# Side-chain replacements in an antibody Fv modelled against ribosome-binding factor A

The surface covered by this antibody Fv combined a helical face, neighbouring strands and nearby loops of ribosome-binding factor A from Chloroflexota. All structures and binding outcomes described here were predictions drawn from modelled interfaces, and none was measured.

Target sequence: MNRRLDRINFTIRKILGEIISTDLSDPRLSSVISVTEVSTSPDLANASVYISVFLNEQTSDDVLKALSAASGKMQKLLSGRVRIRRIPKLTFFIDSHIDDGLRMDTLISDAIASDNK

Starting Fv: VH: DVQLQESGPSLVKPSQTLSLTCSVTGDSIISDSWSWIRKFPGNRLEYMGYVGSKGKKKYNPSLKSRISITRDTSKNQYYLDLNSVTTEDTATYYCANFFVFYWGQGTLVTVSA VL: DIVLTQSPATLSVTPGNSVSLSCRASQSLSPPEHWYQQKSHESPRLLIKARKIRASGIPSRFSGSGSGTDFTLSINSVETEDFGMYFCQQMGRNFVTFGGGTKLEIK

Predicted starting complex, target first:
């Protein structure tokens, strides 16, 4: 069970990396982007996709918005390239392990905003 | 399992071009961007540059006129060409993905007359 | 243009003792910094990413910290397998650079 899910996660990671590099034209995706980890639910309904971004001109929020906007297209492309019983819905996250400084800035901003409740 | 393997000559004469190949297995070179890194005698590491899709590439300014990094997606390989080498280019050369999570085994290249 | 200065260049330690390795950047950075270990006759491996996050499979005796220009790799209760070279790396907006390395050796 875990070995099969690990294999599915690795395959999805690879294919999503290919899709991002070749099939998406959104200018917010011009930075160097890698899919570093995929975590798929055991029922294959959902996948959390962690990305690393080498930021030149875009913010990590810009990249996440672009990937979220393209998630349906990416899911469709994935369905044509992987043989699993269910193609998961994709949710994208910045890999905090790589972009900690930018993510920390976002958390600080969110904390300031929430203090006004 | 992602594996990266460097190949090429272990000895190059001064003024020649050093050419290395990185063969990637277990992953597609289209799925990421890919780097060359070298380690000099004395254990200093230098990031040489990277290549990716859609013309994405960048080289260390200290090498910019001498270095070329290219790829062949049909062979799942990428390449280093370093022109006009001197004995100062003697190093162990590594391939790696852009974020340097995976390293090749390294290949020692000696530049000597 | 970002220079990473690692100190000390060599650190001798008796197994079981704890050590801290320093990496100092020539200017303040918000981009992530990574730590790598290289044992004799092996390729480097990632230990710590983004200053403080252990890579998969790295023992809990390794930890990273720091901010601004000063970053530290800590090894609690050094084991004999830990001896080797340690490098810090930064991935700034201009380019990627490595520190000069710290050799961890048996005292």
């Amino acid at each position: 069970m875990n070995r099969r899910l690990d294999r599915i996660n690795f395959t999805i990671r690879k294919i999503l990396g290919e899709i991002i590099s070749t099939d998406l034209s959104d200018p917010r995706l011009s930075s160097v982007i890698s899919v570093t980890e995929v975590s798929t639910s055991p029922d294959l309904a959902n996948a959390s996709v962690y990305i690393s971004v080498f930021l030149n001109e875009q913010t990590s929020d810009d990249v996440l918005k672009a990937l979220s906007a393209a998630s349906g297209k990416m899911q469709k492309l994935l369905s044509g390239r992987v043989r699993i019983r269910r193609i998961p819905k994709l949710t994208f996250f910045i890999d905090s392990h790589i972009d900690d400084g930018l993510r920390m800035d976002t958390l600080i901003s969110d904390a300031i905003a929430s203090d006004n409740k | 399992d992602v594996q990266l393997q460097e190949s090429g000559p272990s000895l190059v004469k001064p003024s020649q071009t050093l050419s290395l190949t990185c063969s990637v297995t277990g992953d597609s070179i289209i799925s990421d961007s890919w780097s060359w890194i070298r380690k000099f005698p004395g254990n200093r590491l230098e990031y040489m540059g990277y290549v990716g899709s859609k013309g994405k590439k960048k080289y260390n300014p200290s090498l910019k006129s001498r270095i070329s990094i290219t790829r062949d997606t049909s062979k799942n390989q990428y390449y280093l060409d370093l022109n006009s080498v001197t004995t100062e280019d003697t190093a162990t050369y590594y391939c790696a993905n852009f974020f340097v999570f995976y390293w090749g085994q390294g290949t020692l290249v000696t530049v000597s007359a | 243009d970002i220079v990473l200065t690692q100190s000390p260049a060599t650190l001798s330690v008796t197994p079981g003792n704890s050590v801290s390795l320093s990496c100092r950047a020539s200017q303040s950075l918000s981009p992530p910094e990574h730590w790598y270990q290289q044992k004799s006759h092996e390729s480097p491996r990632l230990l710590i990413k983004a200053r403080k996050i252990r890579a998969s499979g790295i023992p809990s005796r390794f930890s990273g910290s720091g901010s601004g220009t000063d970053f530290t790799l800590s090894i609690n209760s050094v084991e004999t397998e830990d001896f080797g070279m340690y490098f810090c790396q930064q991935m700034g907006r201009n380019f990627v650079t490595f520190g000069g390395g710290t050799k961890l050796e048996i005292k």

Residues are numbered sequentially along each chain, without a standard antibody scheme. Those marked heavy-chain or light-chain belong to the Fv. Each mutant was built from, and compared with, the best design so far, called the parent sequence.

1. The first mutant had leucine in place of heavy-chain Phe98, a CDR-H3 residue that lay against Val32 and Phe54 on the target's strands. It underperformed in silico. The leucine made no lasting contact and the Fv shifted: heavy-chain Tyr50 reached target Phe54, but CDR-H1 lost contacts with target Lys14 and Ser21. With nothing else changed, leucine apparently could not cover the hydrophobic patch as the ring had.

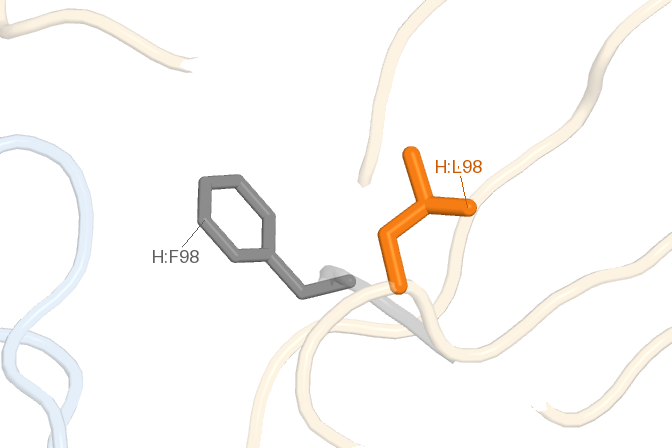
Leucine (orange) in place of heavy-chain Phe98 (gray), with the old binder laid onto the new pose; target residues, blue in the close-ups, are too distant to be drawn here. Each close-up shows one of several predicted models, with close polar atoms joined by dashes; the discussion ignores those that don't recur across predictions.

2. Histidine was put in place of heavy-chain Ser31, which sat in CDR-H1 against Lys14 and Gly17 of the target helix. Predicted affinity fell sharply, and the model could not place the Fv reliably. Glycine lets a partner come very close to a helix, so there was probably little room for a ring.

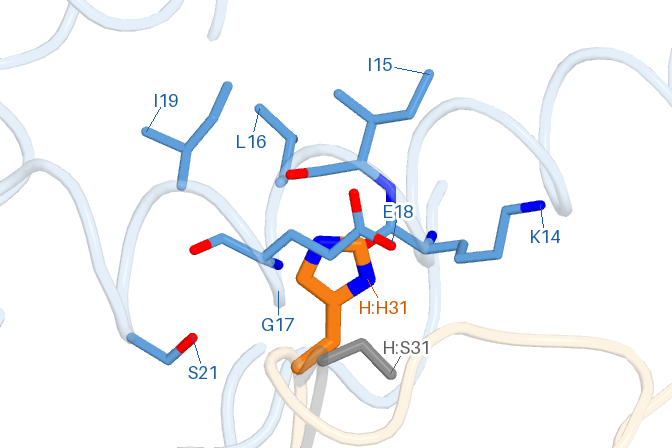
Histidine at heavy-chain position 31, laid onto the earlier pose near target Lys14, Gly17 and Glu18.

3. Glutamate was tried in place of heavy-chain Ser28, another CDR-H1 residue, which touched target Lys14 and hydrogen-bonded to Glu18. The replacement was predicted to be strongly deleterious, leaving the binding mode uncertain. Glutamate could in principle pair with the lysine, but it probably removed a hydrogen-bond donor and brought a repelling charge up to Glu18.

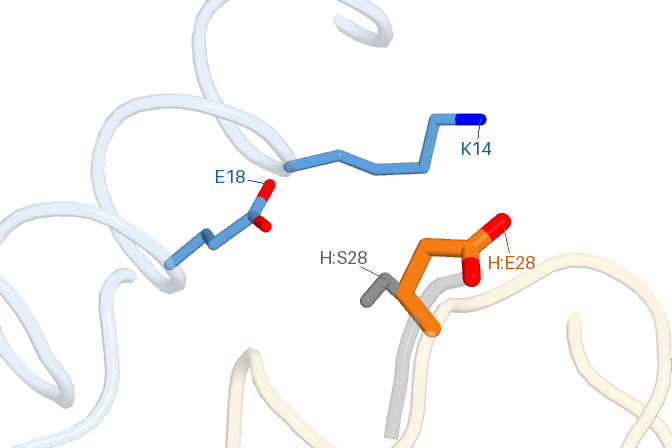
Glutamate at heavy-chain position 28, with target Lys14 and Glu18.

4. This mutant carried histidine in place of light-chain Ala50, a CDR-L2 residue resting on Ile98 in a target loop. It outperformed the parent sequence in silico and took over that role. The pose shifted, and the histidine lay against target Asp95 and Ser96. A larger side chain able to form hydrogen bonds plausibly suited this polar stretch better than a methyl group.

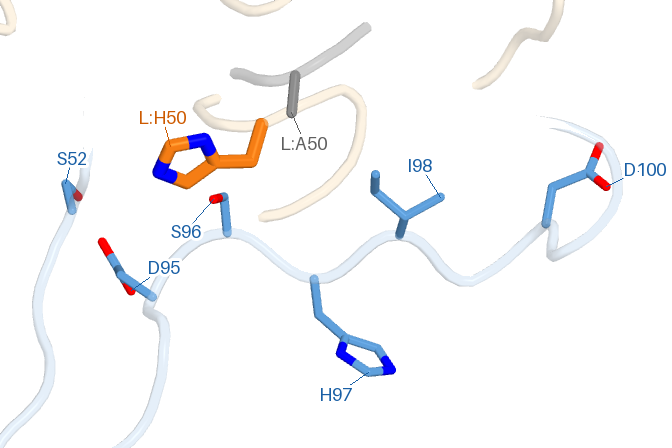
Histidine at light-chain position 50, with target Asp95, Ser96, His97 and Ile98.

5. Leucine in place of heavy-chain Lys54 was combined with tyrosine in place of light-chain Lys49. The former lysine, in CDR-H2, had touched target Thr22 and hydrogen-bonded to the Leu24 backbone; the latter, in the framework, had formed a salt bridge with target Asp95. By the model, the mutant was far less likely to bind, and no dependable pose emerged. Both polar links required chemistry that the new residues lacked, although either loss could have been responsible.

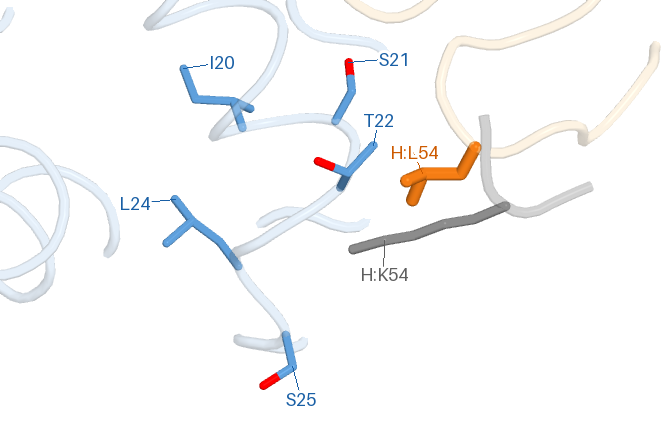
Leucine at heavy-chain position 54, laid onto the earlier pose near target Ser21, Thr22 and Leu24.

6. Asparagine was introduced in place of heavy-chain Asp32, the CDR-H1 hydrogen-bond partner of target Ser34, together with leucine in place of heavy-chain Phe98, which covered target Val32 and Phe54. The modelled interface deteriorated. Asparagine kept the hydrogen bond, but the leucine again lacked steady contact, and in the shifted pose heavy-chain Ser28 lost its hold on target Lys14 and its bond to Glu18. Since leucine alone had also underperformed, the asparagine could not be blamed.

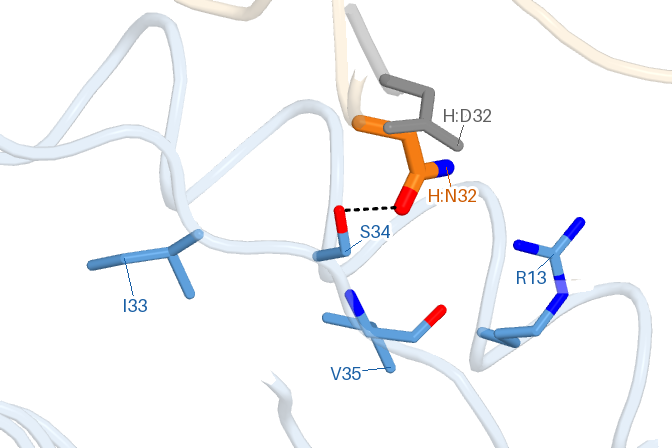
Asparagine at heavy-chain position 32, with target Arg13, Ile33, Ser34 and Val35.

7. Isoleucine was placed at heavy-chain position 99 in CDR-H3, where phenylalanine had spanned target Ser34, Ser52, Val53 and Phe54. The replacement was predicted to be neutral and was not retained. Isoleucine touched only target Ser34 and Thr36, but the Fv shifted and brought heavy-chain Tyr50 onto target Phe54, which may have compensated.

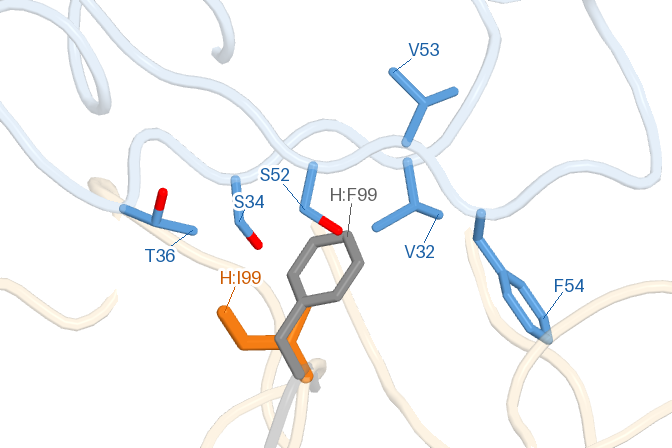
Isoleucine in place of heavy-chain Phe99, with target Ser34, Thr36, Ser52 and Phe54.

8. Histidine was tested in place of heavy-chain Ile30, a CDR-H1 residue that leaned on target Glu18 and bonded through its backbone to Ser21. Predicted affinity fell. The pose moved, yet histidine preserved both interactions and added a contact with target Thr22, so the contacts did not explain the decline.

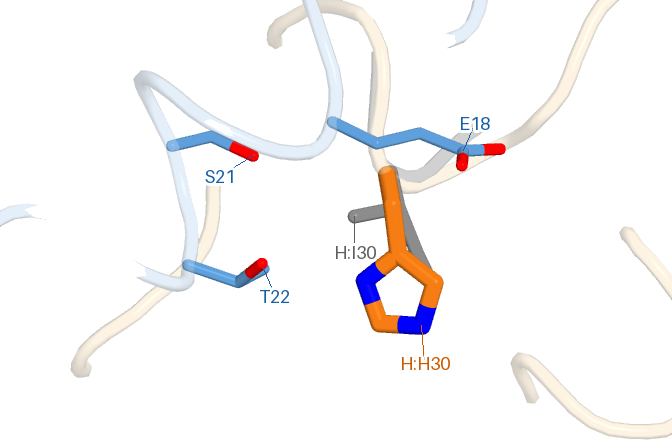
Histidine at heavy-chain position 30, with target Glu18, Ser21 and Thr22.

9. The mutant had glutamate in place of heavy-chain Asp27 and tyrosine in place of heavy-chain Phe98. The aspartate, in CDR-H1, had formed a salt bridge with target Arg13, and the phenylalanine had contacted target Val32 and Phe54. The pair underperformed badly in silico, with no trustworthy placement of the Fv. Both replacements were conservative, but a longer acid might have misaligned the bridge, or a hydroxyl might have fitted poorly on the hydrophobic patch.

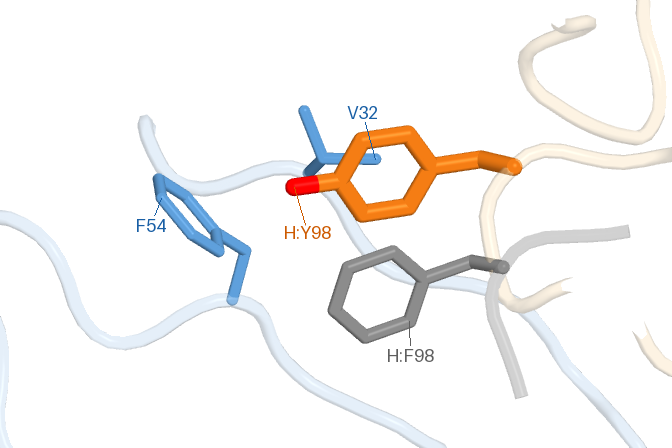
Tyrosine at heavy-chain position 98, with target Val32 and Phe54.

10. Threonine in place of heavy-chain Phe98 was paired with tryptophan in place of heavy-chain Phe99. Between them, the two rings had covered target Val32, Ser34 and Ser52 through Phe54. The modelled interface improved, and the mutant became the parent sequence. Threonine touched only target Phe54, whereas tryptophan reached all of those residues plus Thr36 and hydrogen-bonded to Ser34. As the pose shifted, heavy-chain Ser33 gained a backbone bond to target Ser34 and heavy-chain Tyr50 met target Phe54, while heavy-chain Lys56 traded a bond to the target's Ser31 backbone for contact with Val32. The smaller residue may have made room for the indole, but neither replacement was tested alone.

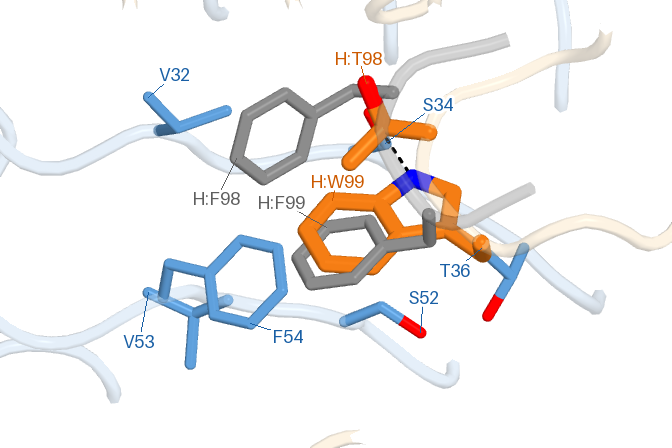
Threonine and tryptophan at heavy-chain positions 98 and 99, with target Val32, Ser34, Thr36 and Ser52 through Phe54.

11. Proline in place of heavy-chain Asp27 accompanied arginine in place of light-chain Pro31. The aspartate had paired with target Arg13, while the CDR-L1 proline had only grazed target Ser96. Predicted affinity dropped steeply, and the model settled on no clear pose. Loss of the salt bridge was a plausible cause, though moving prolines into and out of loops could also have altered their shapes.

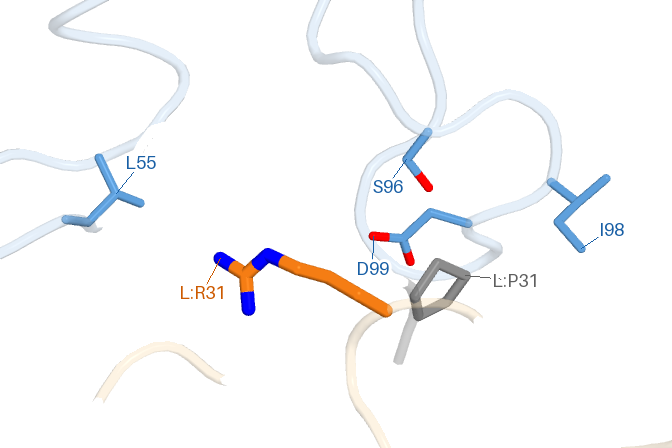
Arginine at light-chain position 31, laid onto the earlier pose near target Ser96, Ile98 and Asp99.

12. Glutamine was put in place of light-chain Ser30, a CDR-L1 residue without persistent target contact. Predicted affinity was essentially unchanged, and the parent sequence was kept. The glutamine merely brushed target Leu107, probably lying too far out to matter.

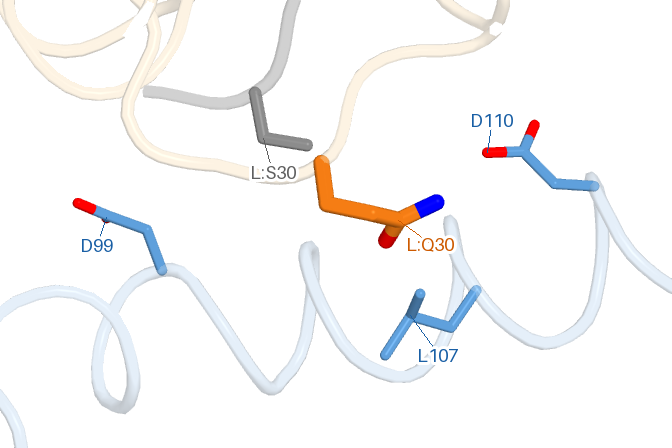
Glutamine at light-chain position 30, with target Asp99, Leu107 and Asp110.

13. Arginine was tried in place of heavy-chain Tyr50, the CDR-H2 ring that now rested on target Val32 and Phe54. The model judged this mutant much less likely to bind and gave it no reliable orientation. Burying a charge against two nonpolar side chains was probably costly.

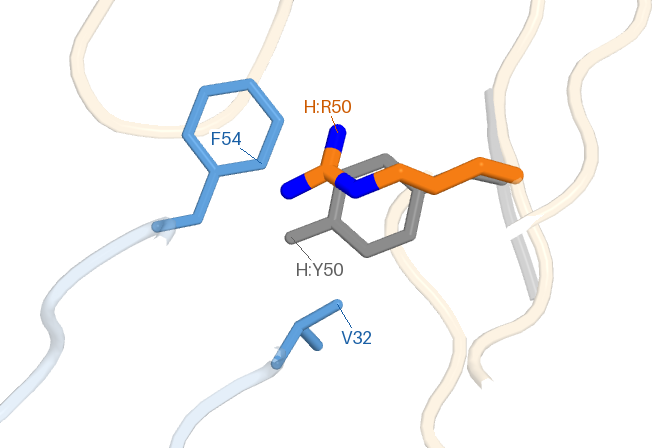
Arginine at heavy-chain position 50, laid onto the earlier pose near target Val32 and Phe54.

14. This mutant had glutamate in place of heavy-chain Asp32, which hydrogen-bonded to target Ser34. The replacement was predicted to be severely deleterious. The pose shifted, glutamate scarcely reached the serine, and the backbone bond from heavy-chain Ser33 disappeared as well. Because the equally short asparagine had kept its bond, the extra length was the likely problem.

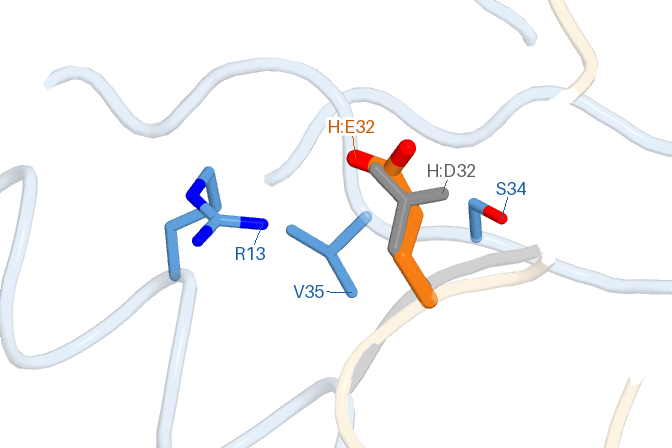
Glutamate at heavy-chain position 32, with target Arg13, Ser34 and Val35.

15. Phenylalanine was introduced in place of heavy-chain Tyr50, which lay on target Val32 and Phe54. The replacement was predicted to be beneficial and was carried forward. The ring kept both contacts, and heavy-chain Lys58 came against target Phe54 as heavy-chain Thr98 left it. Taken with the arginine result, this suggested that the site preferred a wholly nonpolar ring.

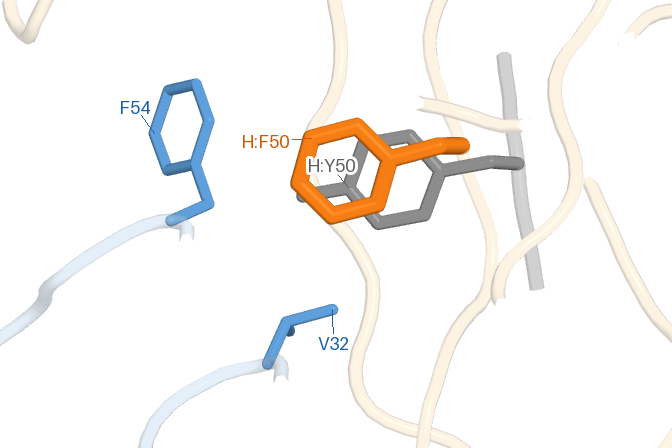
Phenylalanine at heavy-chain position 50, with target Val32 and Phe54.

16. Lysine was tested in place of heavy-chain Ser31, which sat against target Lys14 and Gly17. The mutant greatly underperformed in silico and could not be positioned with confidence. As with histidine, crowding against the helix was the likely cause, perhaps compounded by repulsion from target Arg13 and Lys14.

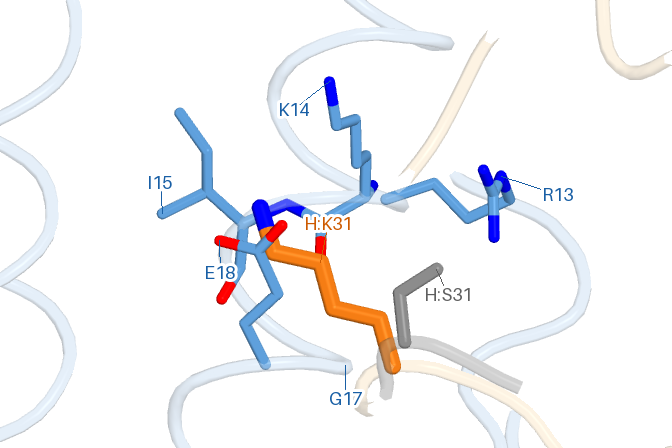
Lysine at heavy-chain position 31, laid onto the earlier pose near target Arg13, Lys14, Gly17 and Glu18.

17. Leucine in place of heavy-chain Asp27, the partner of target Arg13, was combined with valine in place of heavy-chain Ile30, which contacted target Glu18 and Ser21. The modelled interface deteriorated greatly. Valine preserved the old contacts, but leucine gave up the salt bridge and lay against target Lys14. Heavy-chain Ser28 lost target Glu18, while heavy-chain Ser31 exchanged packing on target Lys14 for a bond to its backbone. The missing charge pair seemed the likelier cause, although Asp27 was never replaced alone.

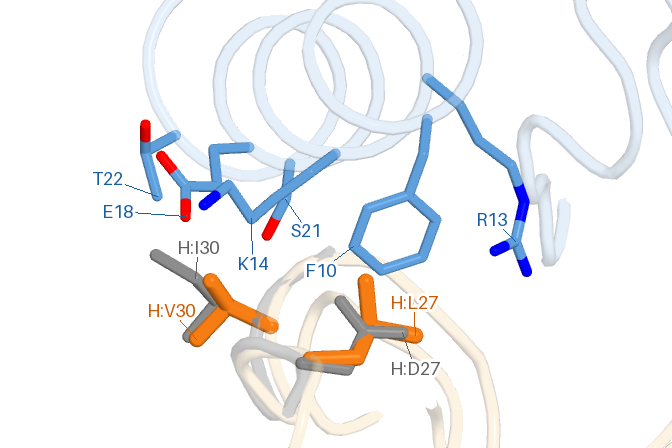
Leucine and valine at heavy-chain positions 27 and 30, with target Arg13, Lys14, Glu18 and Ser21.

The best design was mutant 15, which far outperformed the starting Fv in silico and had a confidently predicted interface. It carried light-chain His50 and heavy-chain Phe50, Thr98 and Trp99.

Final Fv: VH: DVQLQESGPSLVKPSQTLSLTCSVTGDSIISDSWSWIRKFPGNRLEYMGFVGSKGKKKYNPSLKSRISITRDTSKNQYYLDLNSVTTEDTATYYCANTWVFYWGQGTLVTVSA VL: DIVLTQSPATLSVTPGNSVSLSCRASQSLSPPEHWYQQKSHESPRLLIKHRKIRASGIPSRFSGSGSGTDFTLSINSVETEDFGMYFCQQMGRNFVTFGGGTKLEIK

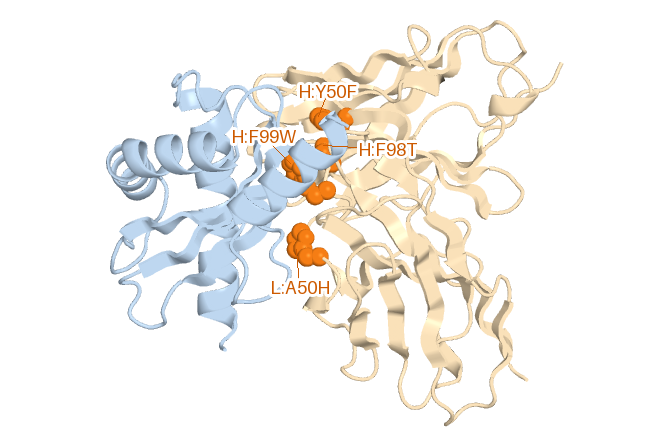
The final complex, with the target in pale blue, the Fv in pale orange and the side chains that differ from the start as orange spheres.

On the target's strands, the predictions favored nonpolar aromatic cover for Val32 and Phe54. This came from heavy-chain Phe50 and from Trp99, which was adopted together with the small Thr98. Target Ser34 was best met by a short hydrogen-bonding side chain such as heavy-chain Asp32, supported by bonds from heavy-chain Ser33 and Trp99. At the target's Asp95 loop, the model favored light-chain His50, which hydrogen-bonded to that aspartate in the final design, beside the salt bridges from light-chain Lys49 to target Asp95 and Glu37.

Along the target helix, the predictions favored keeping the small serines at heavy-chain positions 28 and 31 and isoleucine at 30. On the weaker evidence of paired replacements, they also favored heavy-chain Asp27 opposite target Arg13 and heavy-chain Lys54 at the target's Leu24 backbone. The features to avoid, by the model, were bulk facing target Gly17, an acid beside Glu18, a longer acid at Ser34 and an arginine on the Val32–Phe54 patch.